# Fitting a nanobody to an acidic face of acyl carrier protein

The site on this acyl carrier protein from Eubacteriales mixes oily helical side chains with many carboxylates. A binder must cover the oily surface without stranding those negative charges away from water or a polar partner.

Target sequence: MEFERIKEIISQQLGVNAESITMETSFTDDLGADSLDLVELVMALEEEFDIEMPDDEIENIKTVSDAVSFLKELL

Starting binder, a 113-residue nanobody: DVQLQASGGGSVQAGGSLRLSCVASQNLSRKYLLGWYRQVPGSQRERVALIYGGLPFIAGSVEGRFTISRDNAKNSIYLQMNNLKPEDSAVYYCRARHYGDYWGQGTQVTVSS

The two are predicted to dock like this:
């Protein structure tokens, strides 16, 4: 359930097709996100799920599975 | 409602430095995404640097030359611009985002060769 909501947010923020996104998708390598894109994506996820991501965890988010795992730990 | 006041722009020769300041009308929590954007006439505003929590994020085009910081006691964010190039000439805007979206009025930076 979180994965489908996360895919939609990624699609909206990065302008990519949600159907092309998998758990293994890398934000930088596969989707072309830079560090500015990533911090805006993190803020969008925090707002969608009403959570707060610690600074050191923001730097650890590399793939879609990283984002999904972290959100599951906070929910 | 957050008001932002940008200052510190001016004219410098290439290779010079400037420090931009942006003062907020109230204390901003660490969850505000704060940043600097710039715009040349006829172009869209581009992101220059963002700060979220305690983490700075810098655009690749200015990495190594620009630094973003914040001073919570003064409700301020700063952009230190070193080794300025004519390509850096623009109006620089500060921005604060946290559910709301607030912009400063801008400050002109002009770099002559």
């Amino acid at each position: 359930m979180e994965f489908e909501r996360i895919k939609e947010i990624i699609s909206q923020q990065l302008g990519v097709n949600a159907e092309s996104i998998t758990m293994e998708t890398s934000f930088t390598d596969d989707l072309g996100a830079d560090s500015l894109d990533l911090v805006e994506l993190v803020m969008a996820l925090e707002e969608e799920f009403d959570i707060e991501m610690p600074d050191d965890e923001i730097e650890n988010i590399k793939t879609v599975s990283d984002a999904v795992s972290f959100l599951k730990e906070l929910l | 409602d957050v008001q932002l006041q940008a200052s510190g722009g001016g004219s410098v020769q290439a290779g010079g430095s400037l420090r931009l300041s942006c003062v907020a009308s109230q204390n901003l929590s660490r969850k505000y995404l704060l940043g600097w954007y710039r715009q040349v006439p006829g172009s869209q505003r581009e992101r220059v640097a963002l700060i979220y929590g305690g983490l700075p994020f810098i655009a690749g085009s200015v990495e190594g030359r620009f630094t973003i910081s914040r001073d919570n006691a003064k409700n301020s964010i700063y952009l230190q611009m070193n080794n300025l190039k004519p390509e850096d000439s623009a109006v620089y805007y500060c921005r604060a985002r946290h559910y709301g979206d607030y912009w400063g009025q801008g400050t002109q930076v002009t770099v002559s060769s």

Both chains are numbered sequentially, with no antibody numbering scheme. Every structure and binding outcome here is computed, not measured. Each mutant is made from, and compared with, the best design so far, called the incumbent. Mutations are always in the binder.

## K to R at position 31, F to Q at position 57

Problem: Binder K31, in CDR1, forms a salt bridge with target E46 and lies against E52. Binder F57, in CDR2, covers target S35 and V39. What do these mutations do?

Solution: Predicted binding is essentially unchanged, so the incumbent stays. R31 bridges to target D50 instead and hydrogen-bonds to the I51 backbone. Q57 keeps the packing and hydrogen-bonds to target S35. The exchanges may simply balance.

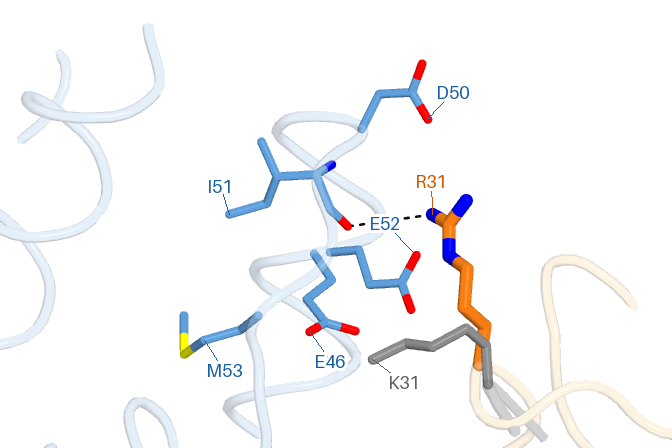
K to R at position 31, old side chain gray and new orange, with target E46, D50, I51 and E52 in blue. Dashes in these pictures mark polar contacts in a single prediction; the discussion ignores those that don't recur across predictions.

## L to Y at position 33, G to R at position 54

Problem: Binder L33, in CDR1, rests on target V39 and M43, while binder G54, in CDR2, grazes target D55. Do larger residues help?

Solution: The predicted effect is negative. Y33 keeps the same partners, and R54 reaches target D55 through a backbone hydrogen bond, with no salt bridge. Despite new hydrogen bonds elsewhere, binder K31 loses its bridge and binder Y52 leaves target V39 and M43, possibly through crowding.

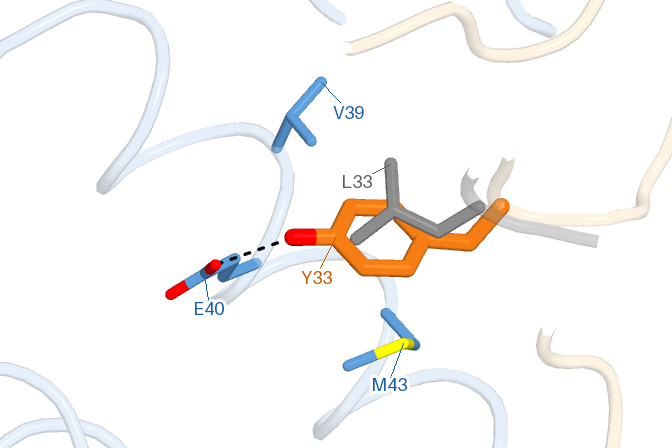
L to Y at position 33, with target V39, E40 and M43.

## L to N at position 50, F to Y at position 57

Problem: In CDR2, binder L50 touches target L36, and binder F57 touches target S35 and V39. How does added polarity fare?

Solution: Predicted binding is much weaker, and no reliable pose emerges. An amide probably suits the oily target L36 poorly, though the added hydroxyl could also contribute.

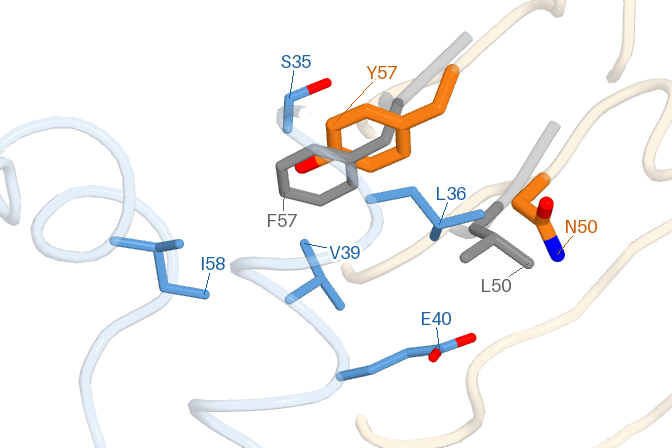
F to Y at position 57 and L to N at position 50, with target S35, L36 and V39.

## Y to V at position 52, I to G at position 58

Problem: Binder Y52, in CDR2, spans target V39, M43 and E46, hydrogen-bonding to the last. Binder I58 skims target S35 and L36. Can both shrink?

Solution: The pair is predicted to diminish binding sharply, leaving the pose uncertain. Valine lacks tyrosine's reach and hydroxyl, and glycine may loosen the loop.

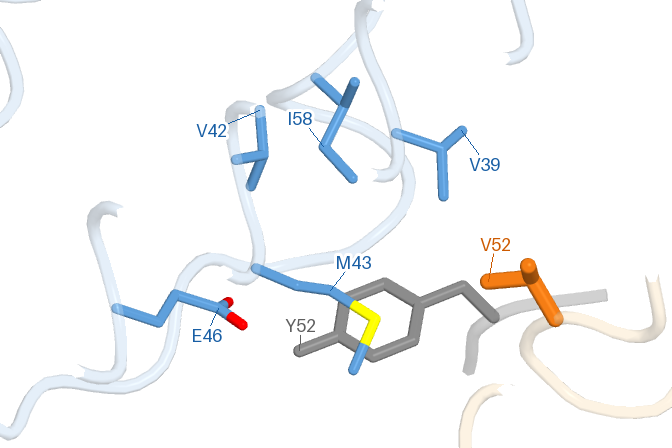
Y to V at position 52, with target V39, M43 and E46.

## L to M at position 33, G to R at position 53

Problem: Binder L33 contacts target V39 and M43. Binder G53, in CDR2, hardly meets target D55. What follows from longer side chains?

Solution: Predicted binding is stronger, and this mutant becomes the incumbent. M33 adds contact with target E40. R53 forms salt bridges with target E46, E52 and D55 and hydrogen-bonds to the M53 backbone, while binder K31 gives up its bridge. Placing a cation among clustered acids is a plausible cause, although the mutations are not separated.

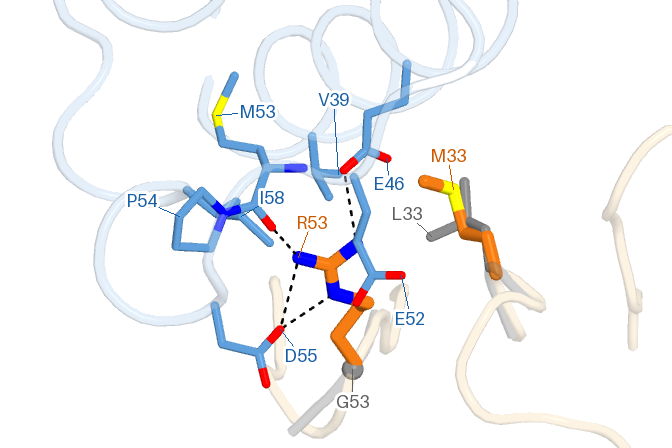
G to R at position 53 and L to M at position 33, with target V39, E46, E52, M53 and D55.

## Y to R at position 52, R to L at position 97

Problem: Binder Y52 covers target V39, M43 and I58 and hydrogen-bonds to E46. Binder R97, in CDR3, pairs with target E40. Can the positive charge move?

Solution: The predicted effect is strongly negative, with no dependable pose. The mutations probably put charge over oily surface while depriving target E40 of a partner.

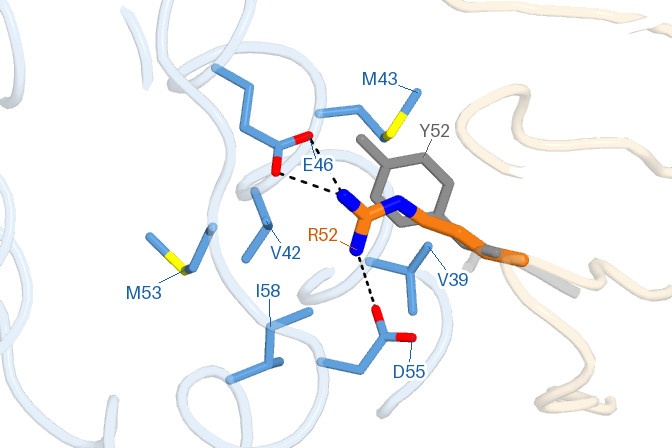
Y to R at position 52, with target V39, M43, E46 and I58.

## L to S at position 50, R to Y at position 97

Problem: Binder L50 lies against target L36 and E40, and binder R97 bridges to that same glutamate. How do hydroxyl-bearing replacements compare?

Solution: Predicted binding is far weaker. S50 scarcely reaches target L36, and Y97 rests on target M43 without a salt bridge. Lost packing and lost charge pairing may both matter.

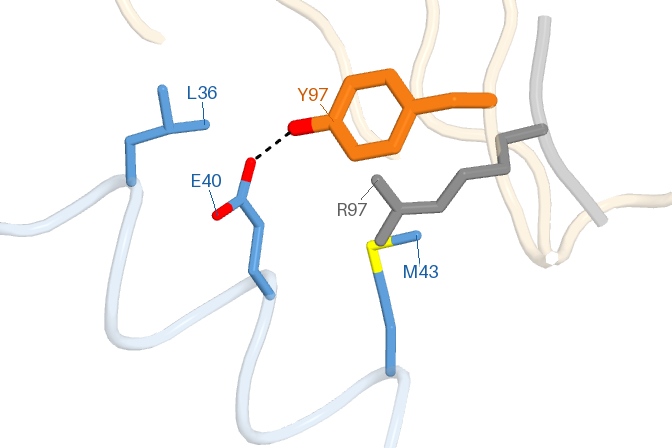
R to Y at position 97, with target L36, E40 and M43.

## K to N at position 31, H to G at position 98

Problem: Binder K31 now only brushes target M43 and E52, and binder H98, in CDR3, is marginal to target M43. Do such peripheral positions matter?

Solution: These mutations are predicted to boost binding, and both are carried forward. N31 hydrogen-bonds to target E52, while G98 stays marginal and binder Y99 leaves target E47. The new bond may help, as may a more flexible CDR3.

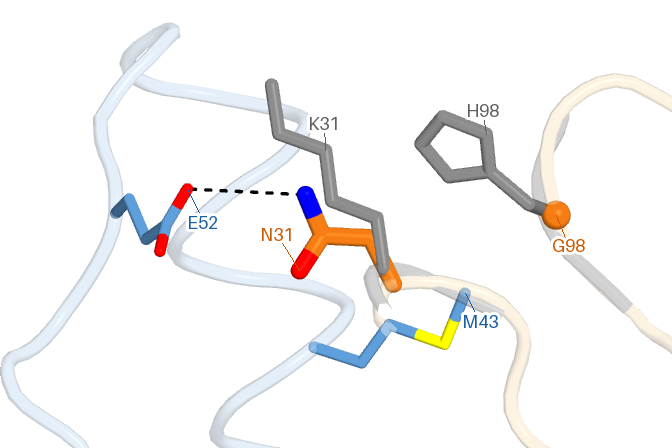
K to N at position 31 and H to G at position 98, with target M43 and E52.

## N to L at position 31, L to V at position 50

Problem: Binder N31 hydrogen-bonds to target E52, and binder L50 contacts target L36 and E40. What is expected of these nonpolar replacements?

Solution: The predicted effect is large and negative. L31 touches target E52 but cannot hydrogen-bond through its side chain. The shorter V50 keeps only target L36, and binder R97 loses its bridge to target E40. Both acids seem less well served.

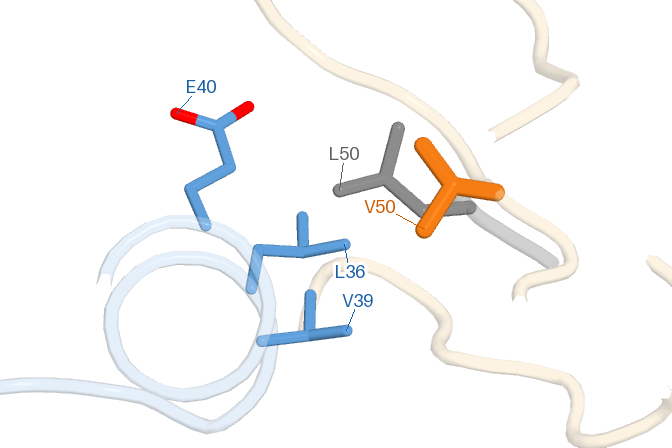
L to V at position 50, with target L36, V39 and E40.

## Y to H at position 52, F to R at position 57

Problem: Binder Y52 packs against target V39, M43 and I58 and hydrogen-bonds to E46. Binder F57 meets target V39 and E59. Do more polar residues suit these spots?

Solution: Predicted binding is much weaker. H52 keeps the hydrogen bond but loses the packing, suggesting that the bond alone is insufficient. R57 lies on target S35 and V39 without pairing with an acid, and binder R30, R53 and R97 lose salt bridges.

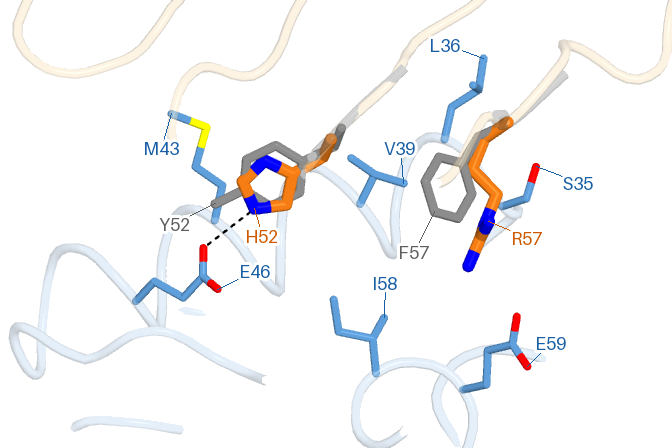
Y to H at position 52 and F to R at position 57, with target S35, V39, M43, E46 and E59.

## L to P at position 55, A to E at position 59

Problem: In CDR2, binder L55 leans on target I58, and binder A59 is at the fringe of target L36. What happens with proline and glutamate?

Solution: Together they are predicted to diminish binding greatly, and no convincing pose is found. Proline may distort the turn, and glutamate may be repelled by the acidic surface.

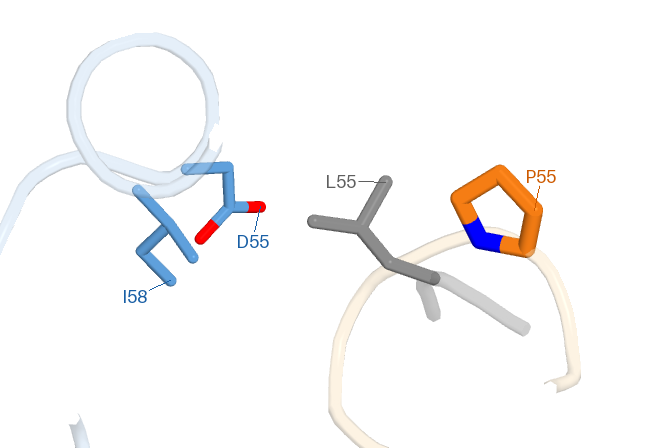
L to P at position 55, with target D55 and I58.

## R to Y at position 53, R to K at position 97

Problem: Binder R53 bridges to target E46, E52 and D55 and bonds to the M53 backbone. Binder R97 pairs with target E40. Are these arginines interchangeable with other residues?

Solution: The predicted effect is heavily negative. Y53 hydrogen-bonds to target E46 and the M53 backbone but cannot form salt bridges. K97, though still positive, touches target M43 without bridging to E40. Added packing elsewhere apparently cannot replace the charge pairs.

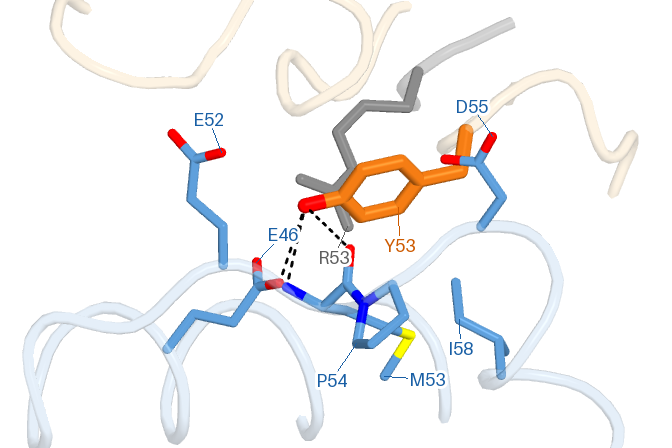
R to Y at position 53, with target E46, E52, M53 and D55.

## L to G at position 55, I to Y at position 58

Problem: Binder L55 rests against target I58, while the binder's own I58 only skims target S35 and L36. How does redistributing bulk within CDR2 work out?

Solution: Predicted binding is stronger, making this the new incumbent. G55 barely reaches target D56, and Y58 makes a backbone hydrogen bond to target S35. Binder R53 gains a backbone-to-backbone bond with target D56, binder R30 bonds to the target M53 backbone, and binder L50 reaches target V39. Binder M33 retains only target M43. The loop may be settling differently, since the gains lie largely outside the new side chains.

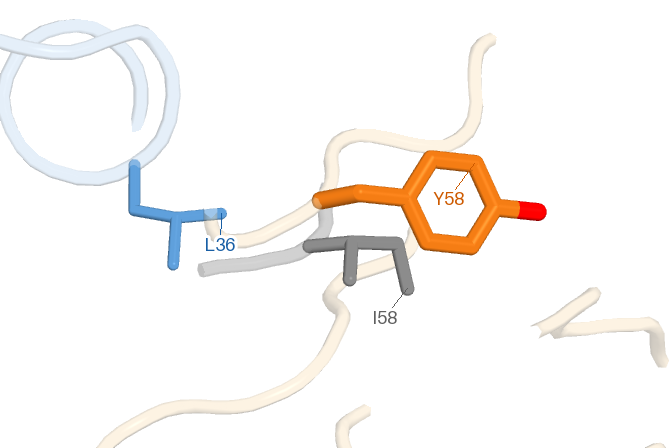
I to Y at position 58, with target L36.

## Y to P at position 52, A to G at position 59

Problem: Binder Y52 covers target V39 and M43 and hydrogen-bonds to E46. Binder A59 grazes target L36. What comes of altering backbone flexibility here?

Solution: Predicted binding is far weaker, with no trustworthy pose. Proline offers neither a broad aromatic face nor a hydroxyl, and either mutation could reshape CDR2.

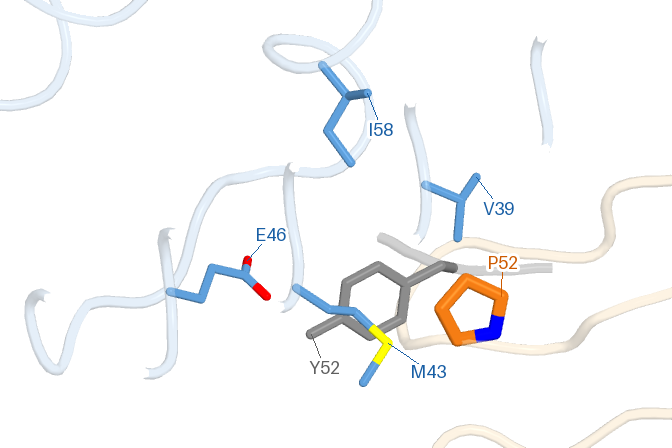
Y to P at position 52, with target V39, M43 and E46.

## M to I at position 33, R to V at position 97

Problem: Binder M33 and R97 both lie against target M43, and the arginine now has no salt bridge. How do branched nonpolar residues compare?

Solution: The predicted effect is strongly negative. I33 touches target V39, E40 and M43, and V97 keeps M43. Binder R53 regains salt bridges to target E52 and D55, but the bonds to the target backbone gained with the incumbent disappear. The contacts do not clearly explain so large a drop.

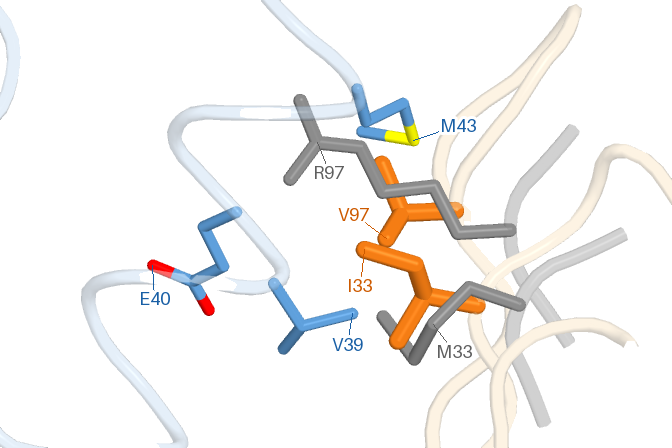
M to I at position 33 and R to V at position 97, with target V39, E40 and M43.

## Y to S at position 52, R to E at position 53

Problem: Binder Y52 spans target V39, M43 and E46. Binder R53 bridges to target E46, touches I58 and bonds to the M53 and D56 backbones. What do a smaller residue and a reversed charge do?

Solution: They are predicted to diminish binding severely, and the pose is unresolved. Serine probably leaves the oily patch uncovered, while glutamate would face like charges.

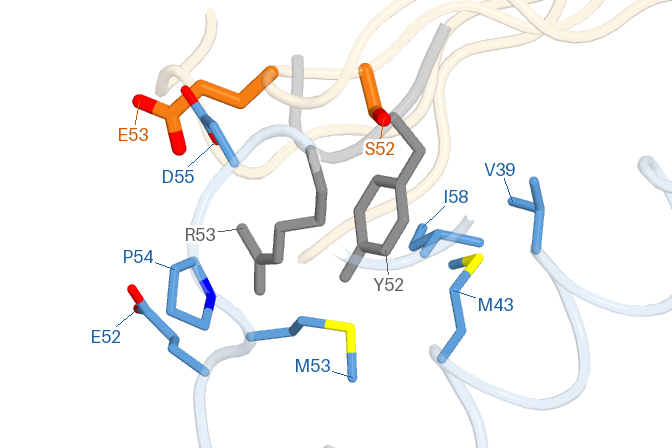
R to E at position 53 and Y to S at position 52, laid onto the earlier design's pose, with target V39, M43, E52 and D55.

## M to I at position 33, F to L at position 57

Problem: Binder M33 touches target M43, and binder F57 covers target S35, V39 and I58. What if both stay nonpolar but change shape?

Solution: Predicted binding is much weaker, without a credible pose. Both mutants containing I33 fare poorly, hinting that branching near the backbone fits badly, but losing the aromatic ring could also be responsible here.

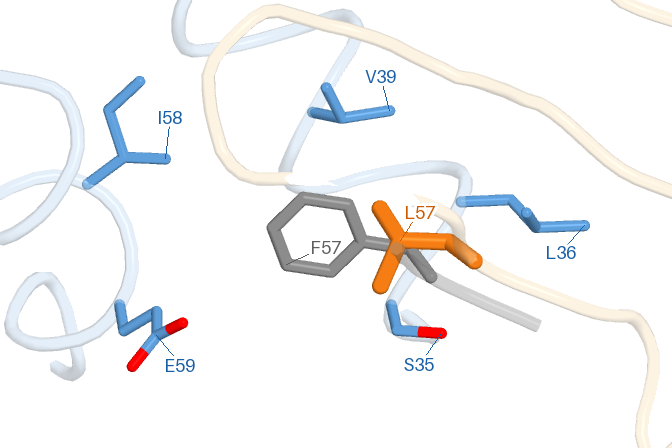
F to L at position 57, with target S35, V39 and I58.

## What this target wants from a binder

The best design carries N31, M33, R53, G55, Y58 and G98. Its modeled interface is confident, and its predicted binding is far stronger than that of the starting nanobody.

Final sequence: DVQLQASGGGSVQAGGSLRLSCVASQNLSRNYMLGWYRQVPGSQRERVALIYRGGPFYAGSVEGRFTISRDNAKNSIYLQMNNLKPEDSAVYYCRARGYGDYWGQGTQVTVSS

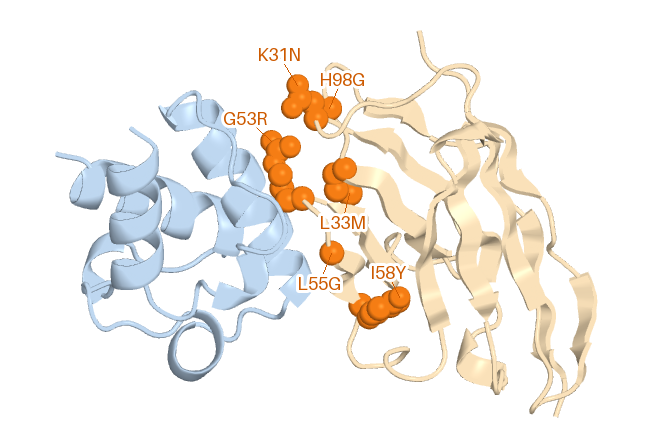
The final complex, target pale blue and binder pale orange, with side chains that differ from the start as orange spheres.

The predictions favor a nonpolar center over target L36, V39 and M43, supplied by binder L50, M33, Y52 and F57. Tyrosine seems especially suited to position 52, where it both covers oily surface and hydrogen-bonds to target E46. Glutamine is tolerated at position 57 in one early pairing.

Around that center, they favor arginines facing acids. Binder R30 pairs with target E52 and D55, binder R53 with target E46, and framework R47, which is never mutated, with target D34, D37 and E40. Backbone hydrogen bonds involving binder R53 and Y58 complete the interface, alongside glycine at position 55.

The predictions argue against replacing binder L50, Y52, R53 or R97, although R97 ends up merely packing against target M43. They also disfavor isoleucine or tyrosine at position 33, and proline or glutamate at the CDR2 positions tried. Because every mutant pairs two mutations, these preferences for individual residues remain inferences.